# Reading a nanobody interface on chorismate mutase

An arginine stood out on one loop of the target, a bacterial chorismate mutase, offering both a charged tip for hydrogen bonding and a long stem to pack against. The binder modelled against this surface was a 112-residue nanobody. Every structure and binding effect described here was predicted by computation, not measured.

Target sequence: MLVRGIRGATTAEANTREAILDATRELFAALIEANNIDHELVASVIFSTSPDLNAEFPAVAAREAGWTDVALMCGHEMGVPGSLQRCVRILIYVNTDLRLSELKHIYLRGAQVLRPDLVPGAASTPPSDAPPSTGAGSTSSTAT

Starting nanobody: EVQLVESGGGLVQAGGSLRLSCVASGITISNNVMAWYRQPPGNERDWVATIMNSRTAYADSVKGRFTVSRDNAKNTLYLQMNSLEPEDTATYYCWDQVNNIWGQGTLVTVSS

Backbone model:
Amino acid sequence: MLVRGIRGATTAEANTREAILDATRELFAALIEANNIDHELVASVIFSTSPDLNAEFPAVAAREAGWTDVALMCGHEMGVPGSLQRCVRILIYVNTDLRLSELKHIYLRGAQVLRPDLVPGAASTPPSDAPPSTGAGSTSSTAT
Amino acid sequence: EVQLVESGGGLVQAGGSLRLSCVASGITISNNVMAWYRQPPGNERDWVATIMNSRTAYADSVKGRFTVSRDNAKNTLYLQMNSLEPEDTATYYCWDQVNNIWGQGTLVTVSS
Repeated sequence: MLVRGIRGATTAEANTREAILDATRELFAALIEANNIDHELVASVIFSTSPDLNAEFPAVAAREAGWTDVALMCGHEMGVPGSLQRCVRILIYVNTDLRLSELKHIYLRGAQVLRPDLVPGAASTPPSDAPPSTGAGSTSSTAT
Repeated sequence: EVQLVESGGGLVQAGGSLRLSCVASGITISNNVMAWYRQPPGNERDWVATIMNSRTAYADSVKGRFTVSRDNAKNTLYLQMNSLEPEDTATYYCWDQVNNIWGQGTLVTVSS
């Protein structure tokens, strides 16, 4: 087994406890399901939010799911101008036999723009001519 | 007063093109994360495209056919839709991600 990082991002509807936890629960469950994660093999989980989200610790979602014996940490990410607002990120460090190409990174709601196959610097991918991406990046946000 | 107003929707034959516009008033969108979503009849809203700074990203179903852009001087977001297919039929919504504001939507119908 090797240690691998599995990551994801989503957006919360608002800076409220309920909205932060709702978005985090959805993303956390999606990461676990897509990668068949056994919490016994998890080394740690790092949660971050953009600075505009501070009404609750997103790690509460993992504790509610029974992950009370896994090391969890929350923080804010850098407030880079023009970056995605109301963003929640999860990084799971796990012991696994999966190769890097087999990991399922999950990007939901407004965070679709953060997918690694679309981010500059990974392979100098042009923004307007993003290469064919894996899977359907279609996770719709509910809107009014 | 802050609002987003979409326009440019209509009926078009498969293989055709349309350009949607989203005009913002009461806010400046030049540095905002902006997106297009669509809601097909009887379905949930699906992500279409996002522009963040100079970066653009697209759903797999529209990549290569749709282009999101903005004109800062006109405070307007665009969606150029080429090679339209019947499954592109939907109400298209503009979203200002920063302010969490949606437009009213504009209907696009693609006939076969």

Residues are numbered sequentially along each chain, not by an antibody scheme. At the start, the binder's CDR3 lay along the target loop carrying that arginine, R86, and also reached target E13. CDR1 and CDR2 met the nearby target stretch G82 to L84, while CDR2 and the framework covered a short target helix at Q112 and V113.

Each step mutated the working design, meaning the best nanobody so far, and was compared with it. Mutations always refer to the binder. They came in pairs, so neither partner's effect was isolated.

## 1. R55L/N100Q

With R55L in CDR2 and N100Q in CDR3, computed binding went down. Binder N100 had hydrogen-bonded to the backbone of target E13 and packed on target R86. Glutamine, one carbon longer, kept only the packing, suggesting that the amide's reach mattered. Position 55 remained peripheral. In the shifted pose, binder M52 gained target L114 while binder W95 lost target G110. The pair was dropped.

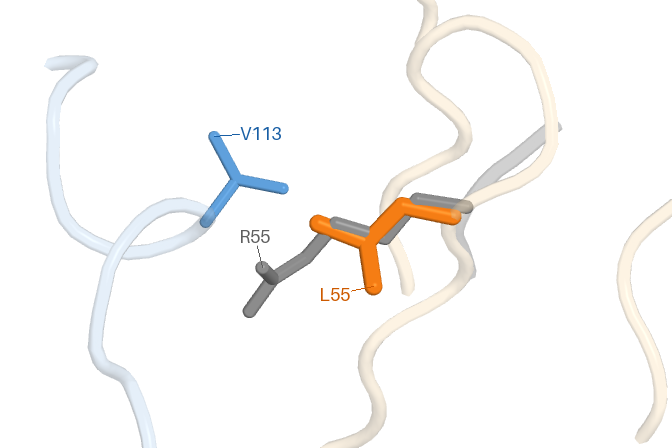
R55L near target V113, with the old binder laid onto the new pose; close-ups show old side chains in gray, new ones in orange and target residues in blue. Each close-up shows one of several predicted models, with close polar atoms joined by dashes; the text counts only contacts that most of the models share.

## 2. T56K/A57S

The CDR2 pair T56K/A57S ranked far lower and was discarded. Binder T56 had made no steady contact, whereas A57 had rested on target V113. A hydroxyl may have suited that hydrophobic neighbor poorly, but the variant could not be placed reliably enough to tell.

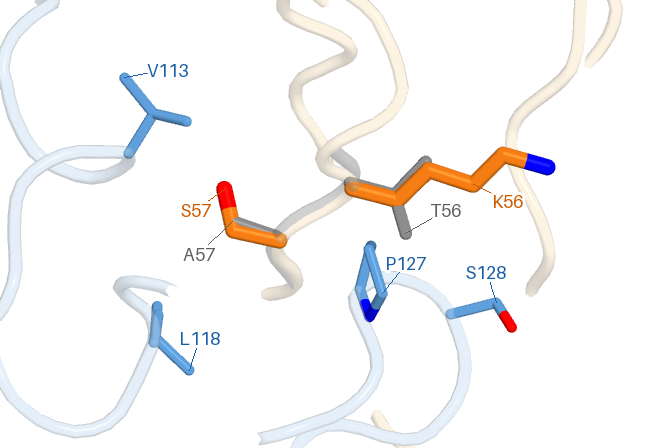
T56K/A57S near target V113 and L118, with the variant laid onto the earlier pose.

## 3. S54I/Q97D

S54I in CDR2, joined by Q97D in CDR3, underperformed badly in silico. Binder S54 had lacked a lasting contact, but Q97 had packed on target L84 and Q85 and hydrogen-bonded to the Q85 backbone. Aspartate cannot donate a hydrogen bond as an amide does, which was one possible cause. No dependable pose emerged, and the starting design stayed.

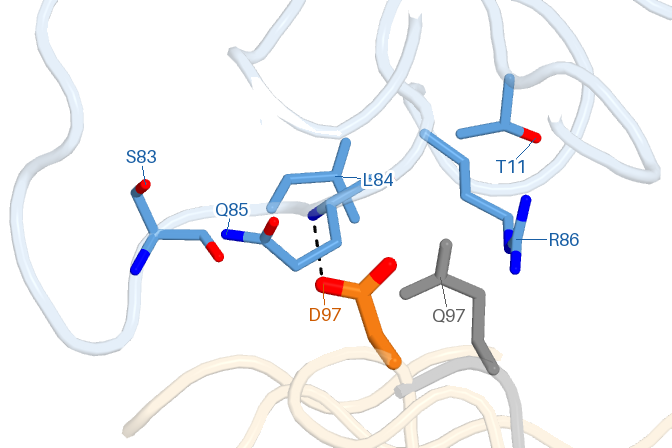
Q97D beside target L84, Q85 and R86.

## 4. R55K/Y58L

After R55K/Y58L, both in CDR2, the design ranked lower. The pose shifted, and binder K55 grazed target S124 and P126 instead of V113, L118 and V119. Binder position 58, previously without steady contact, packed on target P120 and formed a backbone hydrogen bond with target L118. These gains did not explain the decline, and neither mutation was kept.

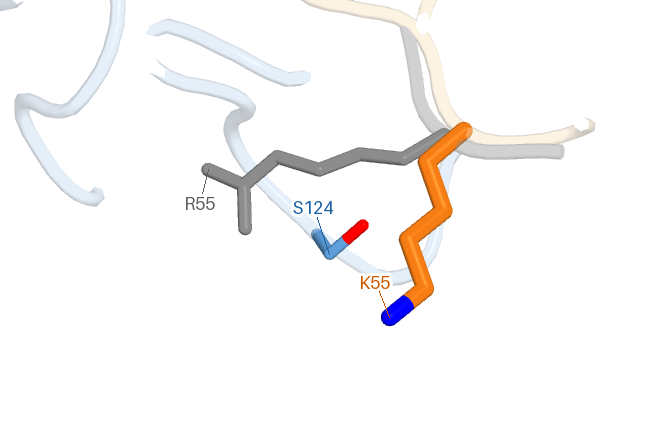
R55K near target S124, with the old binder laid onto the new pose.

## 5. V98T/N100V

V98T/N100V in CDR3 sent computed binding down. Binder V98 had packed on target Q85, with its backbone bonded to target R86; threonine only brushed them. Valine at binder position 100 had no polar group for target E13 and scarcely met R86. The nanobody took a different pose, plausibly because CDR3 had loosened, and the pair was set aside.

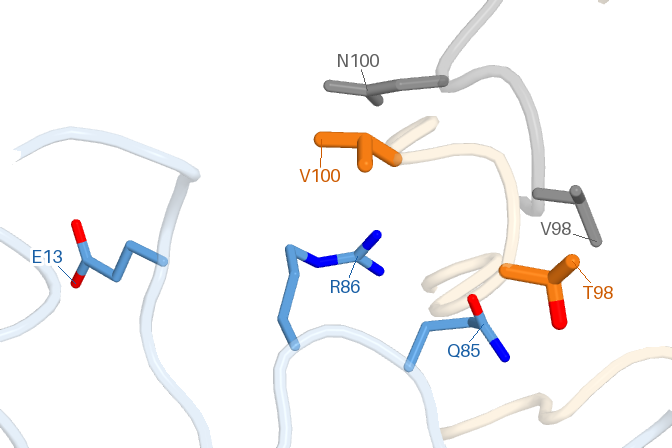
V98T/N100V with target E13, Q85 and R86.

## 6. Y58T/N100G

Combining Y58T in CDR2 with N100G in CDR3 made computed binding go down sharply. Glycine removed the side chain that had reached target E13 and R86, and probably made the loop more flexible. Binder Y58 had offered no steady contact to lose. Without a trustworthy pose, the cause remained uncertain. The working design was unchanged.

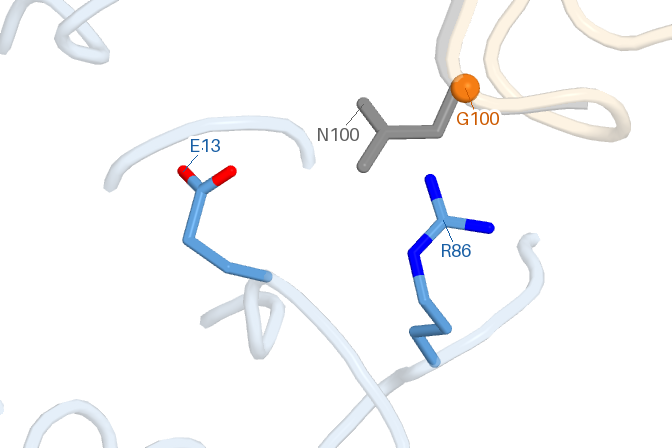
N100G near target E13 and R86, with the variant laid onto the earlier pose.

## 7. T56V/Q97R

The variant carrying T56V in CDR2 and Q97R in CDR3 ranked much lower and was not retained. Arginine put a long, positive side chain where a neutral amide had fitted against target L84 and Q85, close to the positive target R86. Crowding or repulsion was conceivable, though no convincing pose was found. Binder T56 had not been a regular contact.

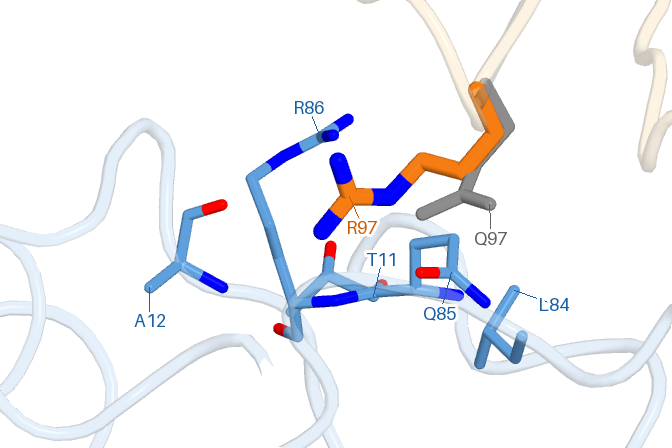
Q97R near target L84, Q85 and R86, with the variant laid onto the earlier pose.

## 8. Q97N/V98N

Q97N/V98N in CDR3 outperformed the working design in silico. The shorter binder N97 preserved the packing on target L84 and Q85, the hydrogen bond to the Q85 backbone, and its own backbone bond to target R86. Binder N98 still packed on Q85, although that position lost its backbone bond to R86.

As the pose shifted, the unmutated binder N100 added a hydrogen bond to the side chain of target E13. A more compact amide may have helped CDR3 settle. Both mutations were carried forward.

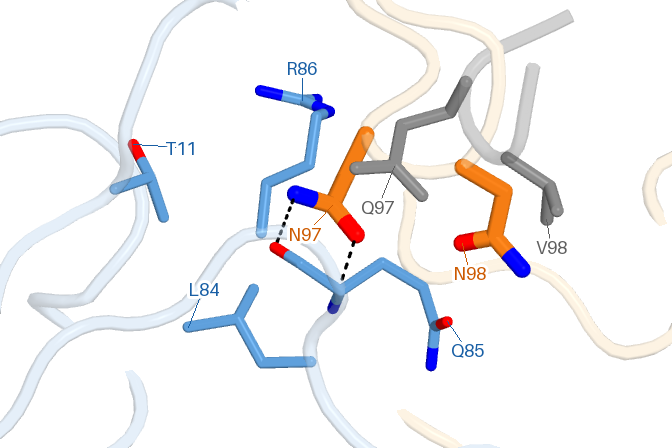
Q97N/V98N with target T11, L84, Q85 and R86.

## 9. S54D/T56I

Computed binding for S54D/T56I in CDR2 went down steeply. Both binder positions had lightly touched the target loop around G121 and A122. In a different pose, binder D54 packed on target P120 and made a backbone bond with G121, while I56 made only glancing contacts. The local changes offered no clear explanation, and the pair was abandoned.

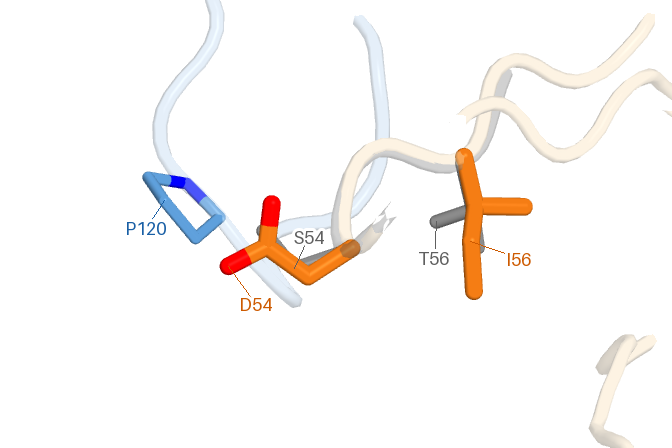
S54D/T56I near target P120, with the old binder laid onto the new pose.

## 10. V33T/T56G

V33T in CDR1 with T56G in CDR2 ranked lower. Threonine, similar in shape to valine, kept the packing on target L84 and added a hydrogen bond to the target G82 backbone. Binder G56 lost its faint contacts with the target loop, and the pose shifted. Extra polarity beside a leucine, or a looser CDR2, may have outweighed the new bond. Neither mutation stayed.

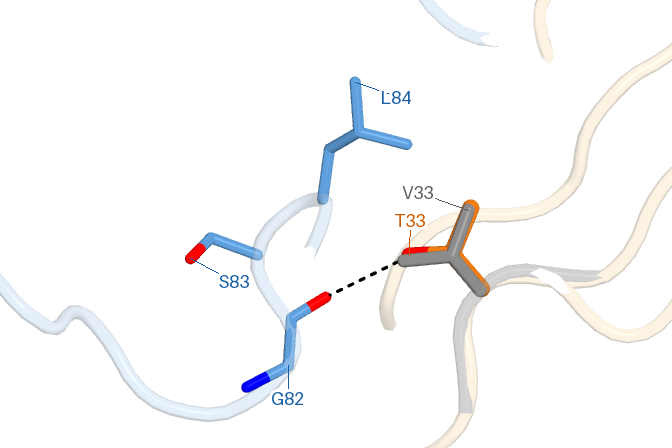
V33T with target G82, S83 and L84, the old binder laid onto the new pose.

## 11. A57I/N97W

With A57I in CDR2 and N97W in CDR3, the nanobody underperformed by a wide margin in silico. It moved to another surface: binder I57 left target V113 for H39 and G66, and binder W97 left target L84 to R86 for a patch including F28, A61 and E64. The indole was probably too bulky for the amide's place. The pair was rejected.

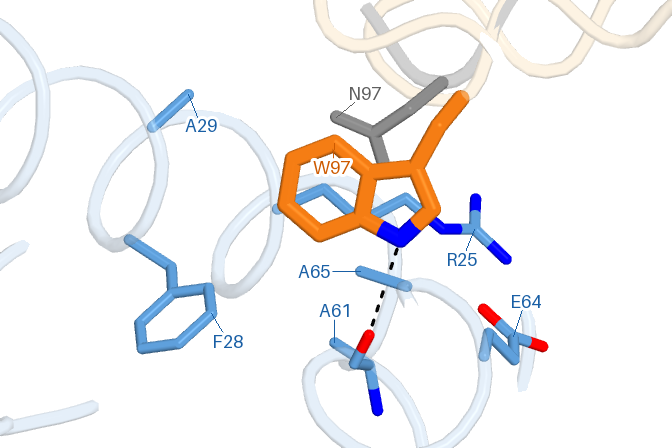
N97W with target R25, F28, A61 and E64, the old binder laid onto the new pose.

## 12. N31S/N100G

N31S in CDR1 plus N100G in CDR3 ranked far lower and was left behind. The pose changed, and neither new residue held a steady contact. Binder N31 had merely skimmed target G82, whereas N100 had bonded to both backbone and side chain of target E13 and packed on R86. That made the glycine the likelier culprit, consistent with step 6.

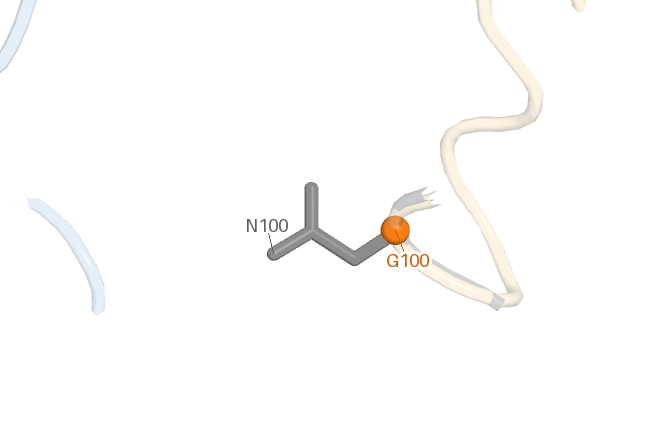
N100G, with the old binder laid onto the new pose.

## 13. N98F/N100T

N98F/N100T in CDR3 drove computed binding down heavily. Phenylalanine brought a large ring to the polar target Q85. Threonine at binder position 100 could still form hydrogen bonds, but perhaps lacked the geometry to reach target E13. The pose was too uncertain to check either idea, and both asparagines remained.

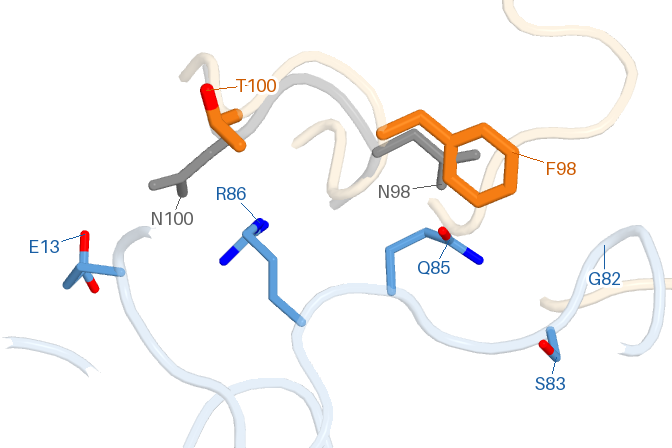
N98F/N100T near target E13, Q85 and R86, with the variant laid onto the earlier pose.

## 14. A57Y/Y58Q

When A57Y/Y58Q was made in CDR2, computed binding went up. Binder A57 had packed only on target V113; tyrosine extended across V113, L118 and P120, a hydrophobic patch well suited to an aromatic ring. Binder Q58 just grazed L118.

In the shifted pose, binder R55 also packed on target P120, and binder T56 bonded to the target G121 backbone through both its own backbone and its hydroxyl. The ring probably helped seat this loop, though Y58Q may have contributed. Both mutations joined the working design.

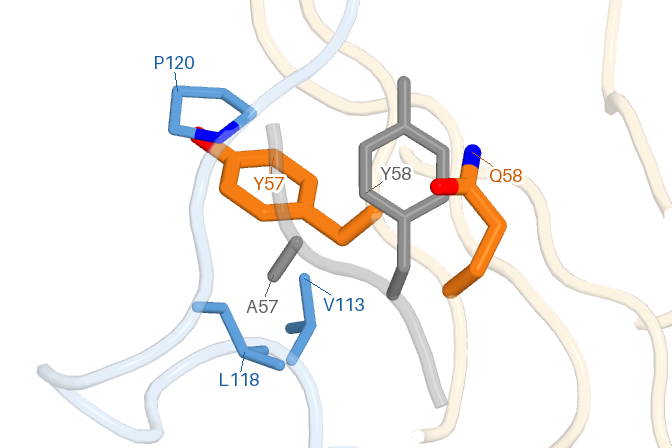
A57Y/Y58Q with target V113, L118 and P120.

## 15. V33F/S54T

V33F in CDR1 with S54T in CDR2 ranked much lower. Binder F33 spread from target L84 onto S83 and V113, but the pose shifted and binder M52 lost V113. The ring seemed to compete for space that methionine had already filled. Position 54 stayed marginal, brushing target A122 instead of A123. The pair was not adopted.

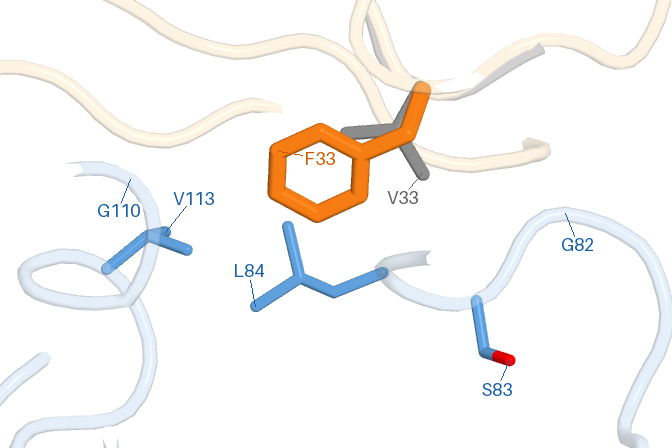
V33F with target S83, L84 and V113, the old binder laid onto the new pose.

## The resulting design

The best design came from step 14 and carried A57Y/Y58Q/Q97N/V98N. It ranked far higher than the start, with a confidently predicted interface.

Final nanobody: EVQLVESGGGLVQAGGSLRLSCVASGITISNNVMAWYRQPPGNERDWVATIMNSRTYQADSVKGRFTVSRDNAKNTLYLQMNSLEPEDTATYYCWDNNNNIWGQGTLVTVSS

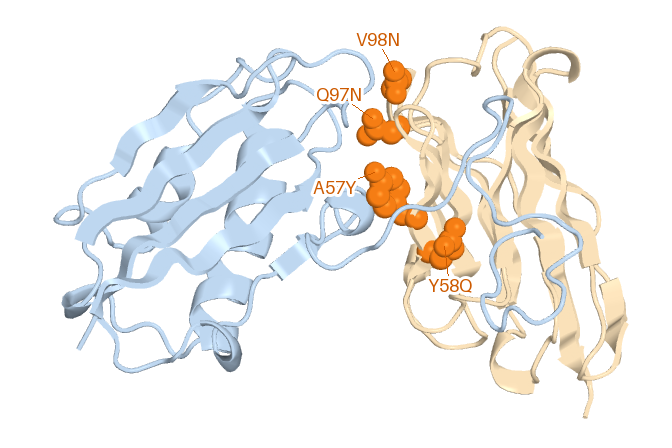
The whole final complex, with the target in pale blue, the binder in pale orange and the side chains that differ from the start as orange spheres.

## What this target wants from a binder

Along target L84 to R86 and E13, the predictions favored compact, neutral amides in CDR3. Binder N97 combined packing with hydrogen bonds, N98 lay against target Q85, and N100 bridged target E13 and R86. Every variant replacing N100 ranked lower, as did those with a charge at 97 or an aromatic ring at 97 or 98.

Around target V113, L118 and P120, the predictions favored broad hydrophobic cover from binder Y57, supported by W47, T50, M52 and R55. The adjoining target backbone at G121 suited the small hydroxyl side chain of binder T56, while target L84 suited the modest bulk of binder V33. Variants altering binder V33, S54, R55 or T56 all underperformed in silico, though always with a second mutation present.

Untested supporting contacts included binder Y37 bonding to the target R109 backbone, binder W95 on target G110, and binder D60 forming a salt bridge with target R115 despite sitting near the like-charged target D117. Overall, the predictions favored filling the hydrophobic patch while preserving the CDR3 amides, and disfavored extra bulk that crowded existing contacts.